# Shaping a minibinder against FliT

The target is the flagellar protein FliT from Clostridium beijerinckii. Its largely helical binding site combines hydrophobic patches with acidic and basic side chains.

Target sequence: MELYEYLDNYKEMTLQLISKVNEDNDINELLDQRAKILDEIKKINFYKEEINENKEVISIFELDKKLEILLKKKKAEVKKQIDIIRKNREARKKYNGINGNLKIFSAKG

The binder has 64 residues, with two helices joined by a loop.

Starting sequence: SEDIIQELFFKILDLFEKINKRIKRIAASKNGKKVDDEDEDEDDEEAEEMYLEGLILLKIIPKQ

Predicted starting complex, target first:
Amino acid sequence: MELYEYLDNYKEMTLQLISKVNEDNDINELLDQRAKILDEIKKINFYKEEINENKEVISIFELDKKLEILLKKKKAEVKKQIDIIRKNREARKKYNGINGNLKIFSAKG
Amino acid sequence: SEDIIQELFFKILDLFEKINKRIKRIAASKNGKKVDDEDEDEDDEEAEEMYLEGLILLKIIPKQ
Repeated sequence: MELYEYLDNYKEMTLQLISKVNEDNDINELLDQRAKILDEIKKINFYKEEINENKEVISIFELDKKLEILLKKKKAEVKKQIDIIRKNREARKKYNGINGNLKIFSAKG
Repeated sequence: SEDIIQELFFKILDLFEKINKRIKRIAASKNGKKVDDEDEDEDDEEAEEMYLEGLILLKIIPKQ
């Protein structure tokens, strides 16, 4: 498999990652699969091939930037939801003490 | 020679790996309310600057 083919696969997986984040799907397995492609790319003897895939590299970085921005946006939404849960817990604590809201502990955390 | 271009490309690949680790940390934010917003931002900006710098250098050093 040639360098450009590996980079194209890496790019496609990055597009899939962006889609999964938009759908709030788990991305851990796809991230691991993409990392394996990166390990394969590192094994390629570049002195055997001319490095002229600058467009693919740039596209991958642009997509990774987009993915990171999207994840930070989702992280901010999660933080906002956590703050709402904390405010609800404080209000309930005031009303009847430590009344357990199971919603807080269902997160599998 | 091409050794310099190869070294820059390997550094870009190391940046890809660093970005993967950062993204995995951000995705793991479901560890509840332990999500911190400051330490990750500083590392992320440094990595992005290195990534952009690597792209510019890779473009500036053609295979003449």

Every structure here is computed, and every outcome is a prediction drawn from the modelled interface rather than a measurement. Each round mutates the running best, and its mutations carry forward only if they improve on it. Residues belong to the binder unless marked as the target's or FliT's.

## The helix ends and the central face

What does Ile60Glu do at the end of the second helix? The modelled interaction gets much stronger, and the mutation is kept. Neither side chain holds a steady contact with FliT, so direct contacts do not explain the gain. Elsewhere, Asp43 gains a salt bridge to target Lys72 and Asp44 no longer sits near the like-charged target Glu68, which may help, although Asp37 loses its bridge to target Lys79.

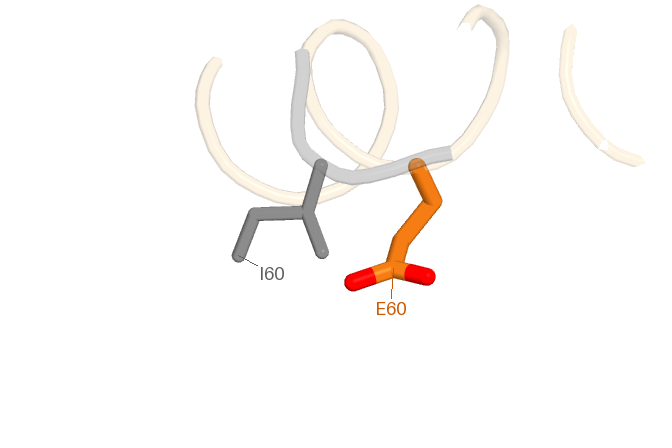
Ile60Glu, with the old side chain gray and the new one orange; target residues, blue in close-ups, are too distant to be drawn. Throughout, dashed lines are the polar contacts of just the one model drawn; the text counts only contacts that most of the models share.

How do Lys30Ile and Asn31Lys fare at the end of the first helix? Together they strengthen the modelled interaction and join the running best. Neither old residue has a steady partner. Ile30 now rests against target Leu71, Lys74 and Lys75, while Lys31 grazes target Asp26 and Asn28. Leucine and the hydrocarbon stems of lysines plausibly suit isoleucine, but the two effects are not separated.

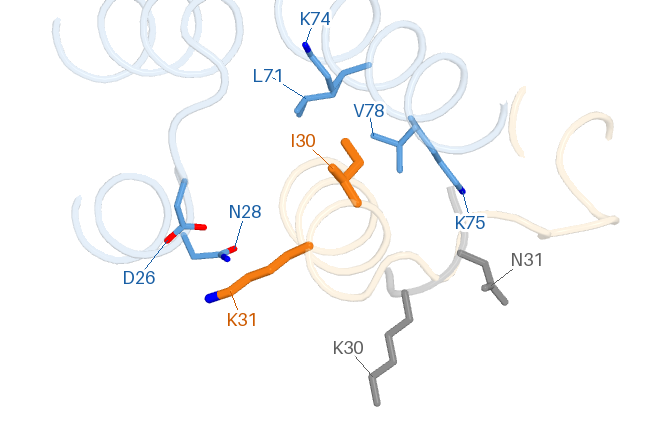
Lys30Ile and Asn31Lys, with the old binder overlaid on the new pose, near target Asp26, Asn28, Leu71, Lys74 and Lys75.

What follows from Phe16Met, midway along the first helix? The modelled interaction weakens. Phe16 nestles among target Leu38, Val57, Ile60 and Phe61; methionine reaches target Tyr10 but gives up Val57. A rigid ring probably fills this hydrophobic pocket better than a flexible chain.

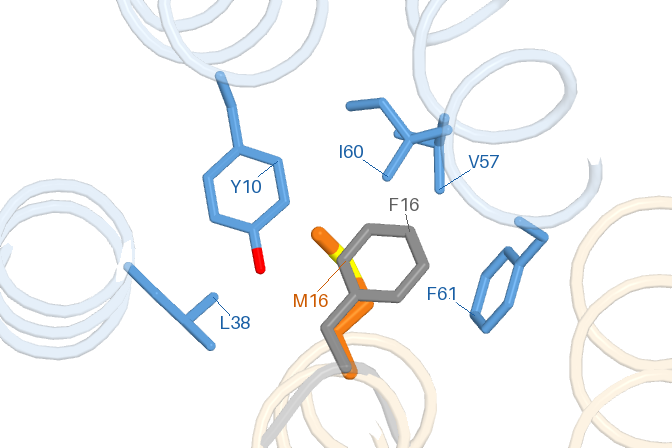
Phe16Met among target Tyr10, Leu38, Val57, Ile60 and Phe61.

And Glu49Lys in the second helix, with Ile61Leu in the tail? The modelled interaction grows stronger, so both carry forward. Position 49 has no steady partner either way, and Leu61 lies against target Asn54 as isoleucine does. The benefit may be indirect: Gln6 gains a hydrogen bond to the backbone of target Phe46, Glu40 a salt bridge to target Lys72, and Gln64 a contact with target Asn52.

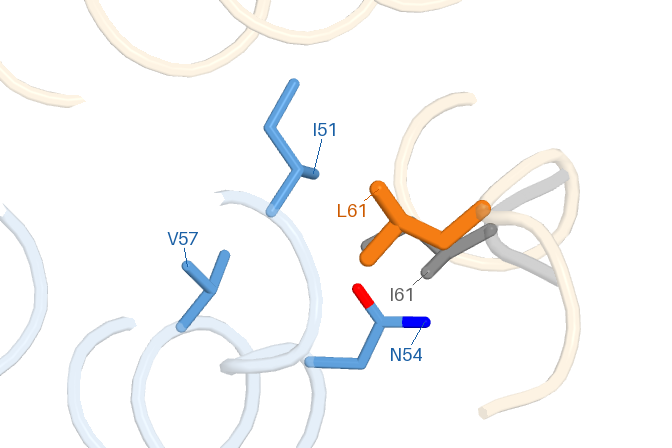
Ile61Leu beside target Ile51, Asn54 and Val57.

## Around FliT's Phe61, Lys42 and Glu68

What happens with Ile19Leu in the first helix? The modelled interaction becomes much weaker. Isoleucine sits against target Asp64, which leucine only brushes, and nearby Leu15 loses target Phe61. Since the two side chains are isomers, the position of the branch probably matters.

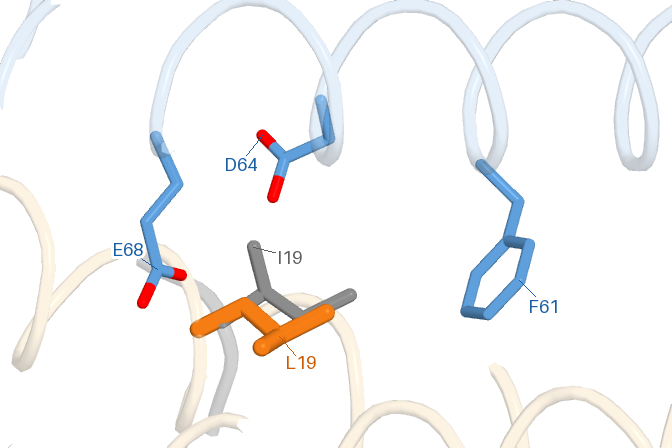
Ile19Leu beside target Phe61, Asp64 and Glu68.

How does the design respond to Tyr51Phe in the second helix, plus Leu61Lys? Its modelled interaction weakens sharply. Tyr51 lies against target Phe61, Lys65 and Glu68, hydrogen-bonding to the last, and Leu61 meets target Asn54. Neither replacement keeps a steady contact. Glu48 and Leu52 now meet target Phe61, suggesting a shifted helix, for which either mutation could be responsible.

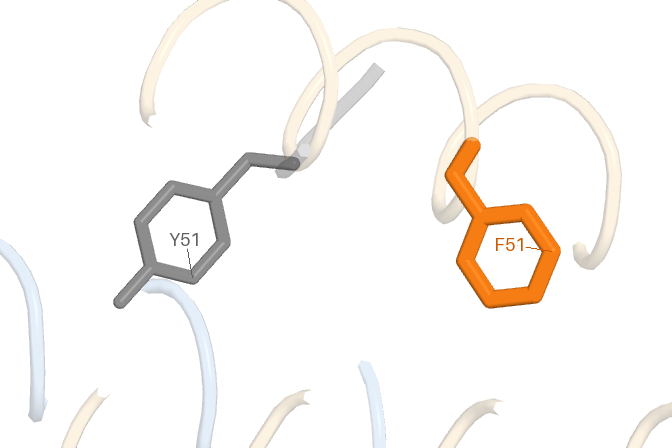
Tyr51Phe, with the old binder overlaid on the new pose and no target residue near enough to draw.

What about Glu17Gln and Leu55Met, one in each helix? The modelled interaction stays about level, and neither is kept. At position 17, a salt bridge to target Lys42 becomes a hydrogen bond, while Met55 settles against target Phe61, which leucine only skims. The effects may be small or may cancel.

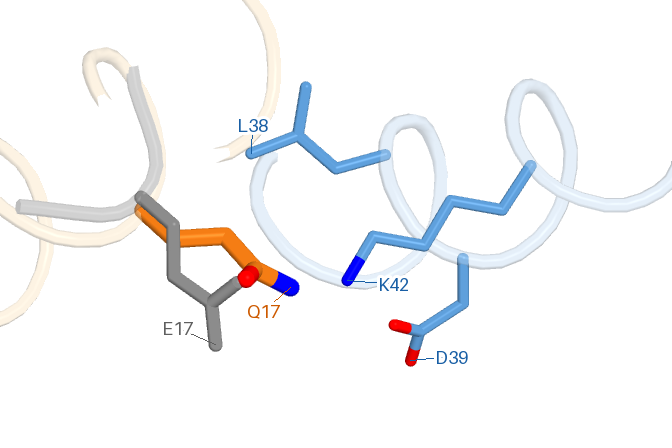
Glu17Gln near target Leu38, Asp39 and Lys42.

Where do Asp14Tyr and Phe16Leu, both in the first helix, lead? To a much weaker modelled interaction. Tyr14 forfeits the salt bridge to target Lys42 and finds no steady substitute. Leu16 retains target Leu38 and Phe61 but loses Val57 and Ile60. Lost charge pairing and an underfilled pocket could both contribute.

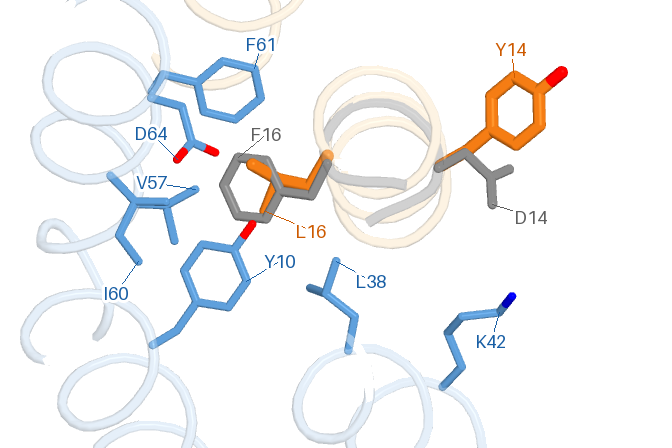
Phe16Leu and Asp14Tyr with target Leu38, Lys42, Val57, Ile60 and Phe61.

What if Tyr51Phe comes with Lys33Gly in the connecting loop? The modelled interaction is far weaker. Phe51 still meets target Phe61 and Lys65 but lacks the hydroxyl that bonds to target Glu68. Glycine loses most of lysine's contact with target Ile82 and may loosen the loop. The hydroxyl looks useful, though its removal is not isolated.

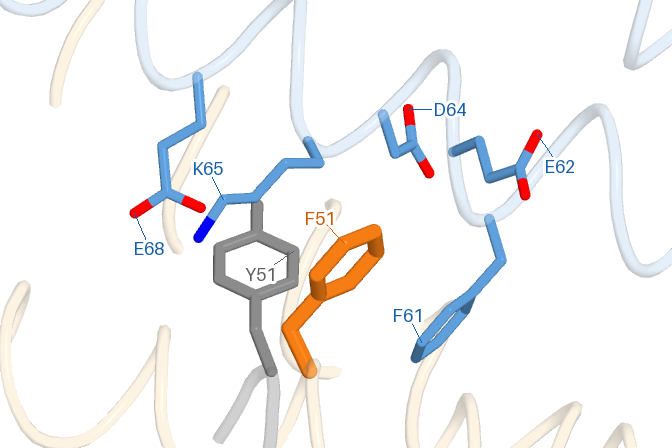
Tyr51Phe facing target Phe61, Lys65 and Glu68.

How do Arg22His in the first helix and Lys33Arg work out? They weaken the modelled interaction. Histidine avoids arginine's proximity to the positive target Lys72, but trades a salt bridge with target Glu68 for a hydrogen bond and packing. Arg33 only grazes target Val78 and Ile82, where lysine rests firmly on the latter. Either exchange may be costly.

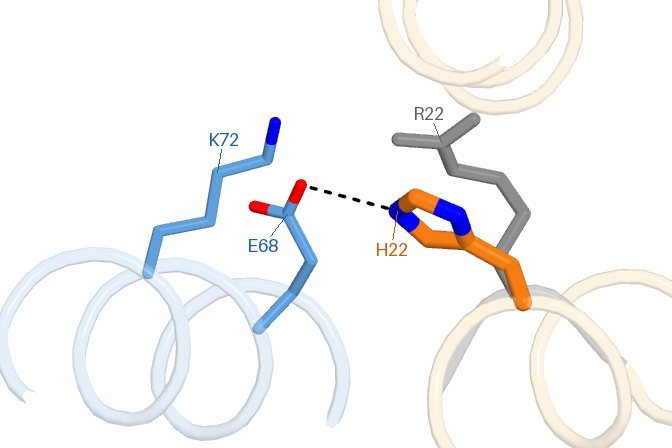
Arg22His beside target Glu68 and Lys72.

What comes of Arg22Asp with Lys31Arg? A large drop in the strength of the modelled interaction. Asp22 puts a negative charge beside target Glu68, probably turning attraction into repulsion. Lys31 forms a salt bridge to target Asp26 in the running best, whereas Arg31 makes only glancing contact despite having the same charge.

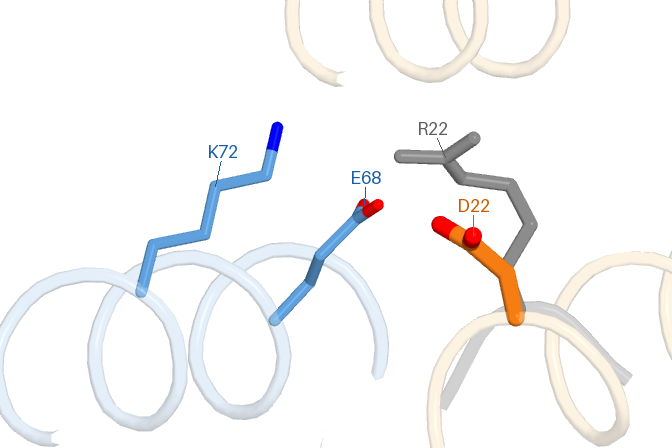
Arg22Asp beside target Glu68 and Lys72.

## Along the first helix

What do Ile5Met and Ile30Lys do at opposite ends of this helix? The modelled interaction gets weaker. Met5 keeps little of isoleucine's contact with target Ile51, and Lys30 lets go of target Leu71, Lys74 and Lys75. This fits a preference for branched hydrophobic residues at the ends, without showing which end matters more.

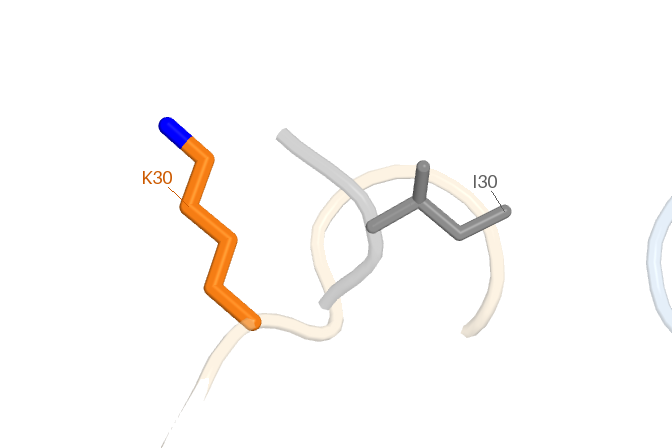
Ile30Lys, with the old binder overlaid on the new pose and no target residue within drawing range.

How about Phe16Trp with Lys24Val? The pair leaves the modelled interaction weaker. Tryptophan keeps phenylalanine's partners and adds target Leu7, Ile41 and Tyr10, with a hydrogen bond to the last. However, Ile5 loses target Ile51 and Phe9 loses target Leu3, perhaps because the larger ring displaces the helix. Val24 also drops the salt bridge to target Asp32 and scarcely reaches target Leu31.

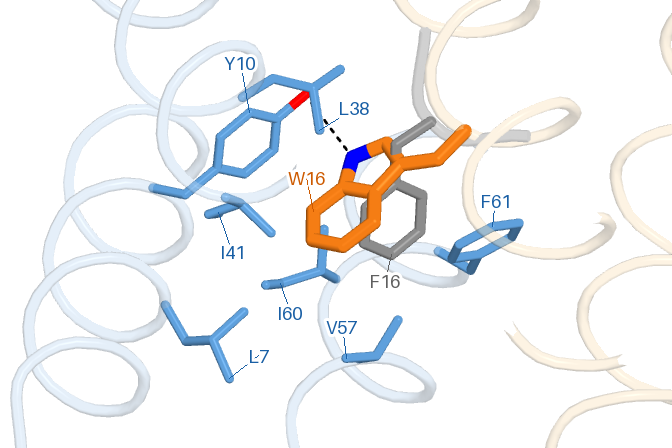
Phe16Trp among target Leu7, Tyr10, Leu38, Ile41, Val57, Ile60 and Phe61.

What does Lys24Leu do alone? The modelled interaction is essentially unchanged, so lysine stays. Leucine preserves the packing against target Leu31 without the salt bridge to target Asp32, suggesting that the bridge is dispensable when the packing holds.

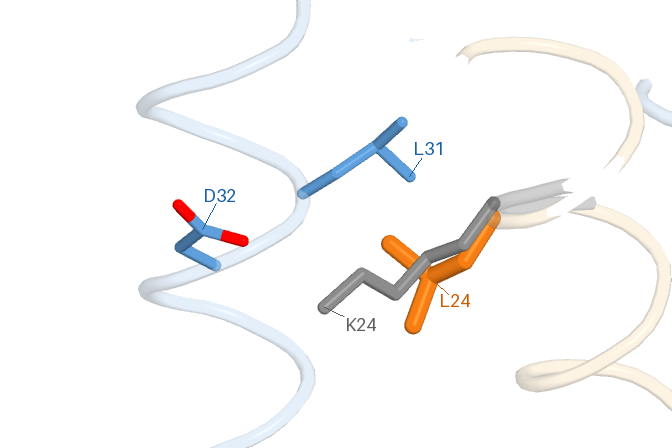
Lys24Leu beside target Leu31 and Asp32.

What results from Asn20Phe, with Gln64Asn at the binder's tip? The modelled interaction loses strength. Phe20 exchanges hydrogen bonds to target Tyr10 and Arg34 for nonpolar contact with target Leu31 and Ala35. The shorter Asn64 loses target Asn52 and Asn54. The new packing apparently does not repay these losses.

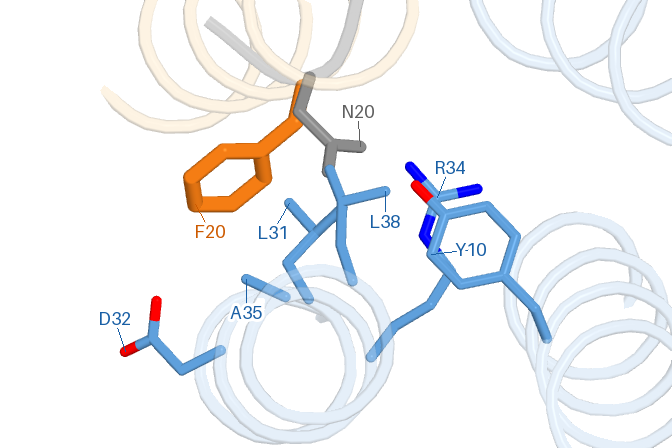
Asn20Phe near target Tyr10, Leu31, Arg34 and Ala35.

## The polar flanks and the tail

How do two arginines, Glu17Arg and Tyr51Arg, affect the design? They give a weaker modelled interaction. Position 17 switches its salt bridge from target Lys42 to target Asp39 and meets target Leu38. Arg51 pairs with target Glu68, but loses target Phe61 and brings positive charge beside target Lys65, costs that may outweigh the new bridge.

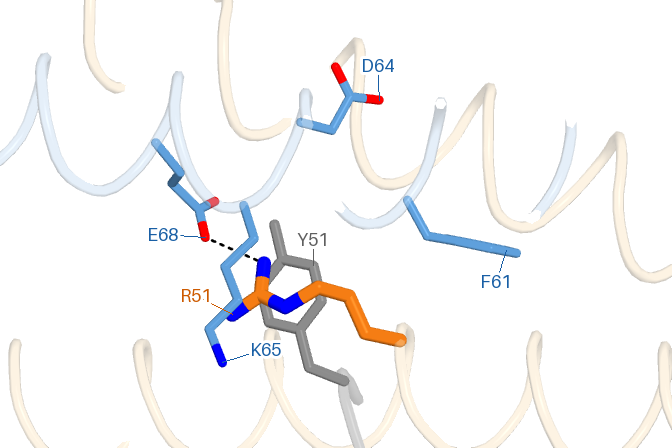
Tyr51Arg facing target Phe61, Asp64, Lys65 and Glu68.

And Asp14His together with Leu61Val? The modelled interaction comes out weaker. His14 loses the salt bridge to target Lys42, while the smaller Val61 still rests on target Asn54. The missing bridge is a plausible cause, but valine may contribute too.

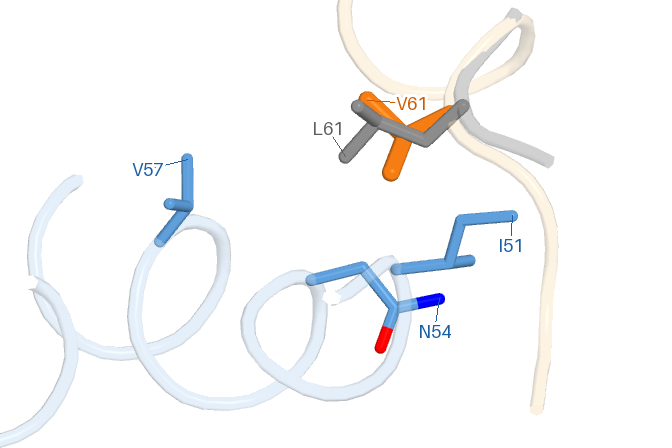
Leu61Val beside target Ile51, Asn54 and Val57.

What is the effect of Leu15Met and Glu17Pro? They greatly weaken the modelled interaction. Met15 keeps leucine's contact with target Phe61, while Pro17 meets target Leu38 instead of pairing with target Lys42. Proline also lacks the backbone hydrogen-bond donor that a helix relies on, so it may distort the first helix.

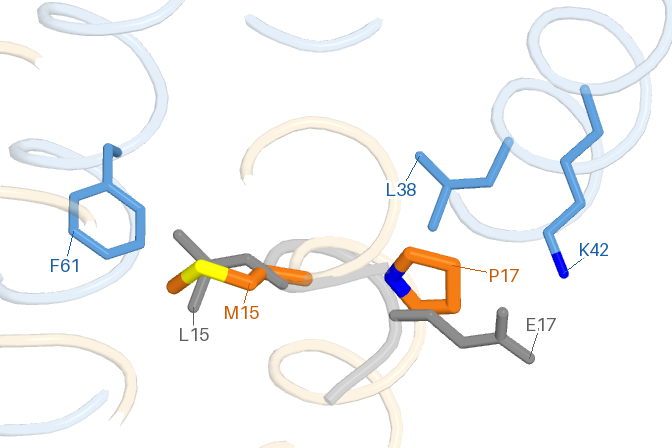
Glu17Pro and Leu15Met with target Leu38, Lys42 and Phe61.

How does Leu61Glu fare by itself? The modelled interaction gets much weaker. Glutamate hydrogen-bonds to target Asn54 in place of leucine's packing, and the backbone of Pro62 loses its own bond to that residue. A hydrophobic side chain seems to seat the tail better than a charged one.

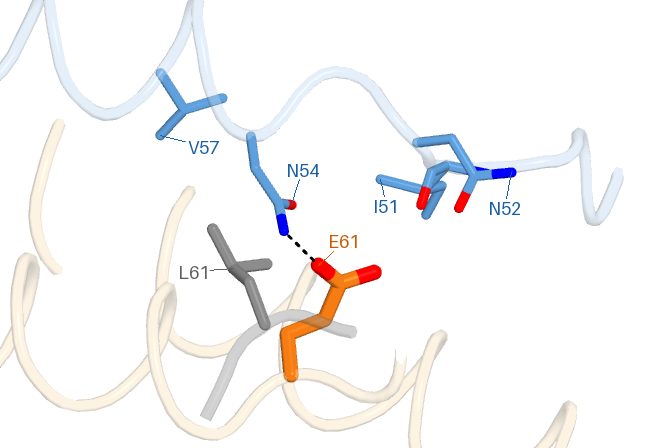
Leu61Glu near target Ile51, Asn52, Asn54 and Val57.

## The whole interface

The overall best design comes from the fourth round and carries Lys30Ile, Asn31Lys, Glu49Lys, Ile60Glu and Ile61Leu. Its modelled interaction is much stronger than the starting design's, and its interface is predicted with confidence.

Final sequence: SEDIIQELFFKILDLFEKINKRIKRIAASIKGKKVDDEDEDEDDEEAEKMYLEGLILLKELPKQ

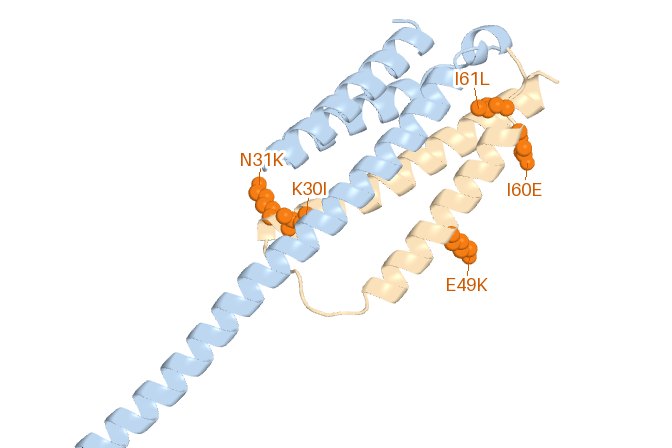
The final complex, with FliT pale blue, the binder pale orange and the side chains that differ from the start as orange spheres.

The predictions favor a hydrophobic face running along the first helix, from Ile5 and Phe9 to Ile23, Ile26 and Ile30. At its centre, they prefer Phe16 in the pocket formed by target Leu38, Val57, Ile60 and Phe61, and isoleucine over leucine at position 19. The tail does best with hydrophobic Leu61 and with glutamate at position 60, although Glu60 has no steady target contact.

Paired mutations suggest, less firmly, that matched polar groups should border this face: Asp14 for target Lys42, Asn20 for target Tyr10 and Arg34, and Arg22 and Tyr51 for target Glu68, with the tyrosine also covering target Phe61. Leucine is tolerated at position 24, as is glutamine at 17 alongside Met55. The predictions disfavor resizing residue 16, proline within the first helix, an acid facing target Glu68 and a charge at position 61.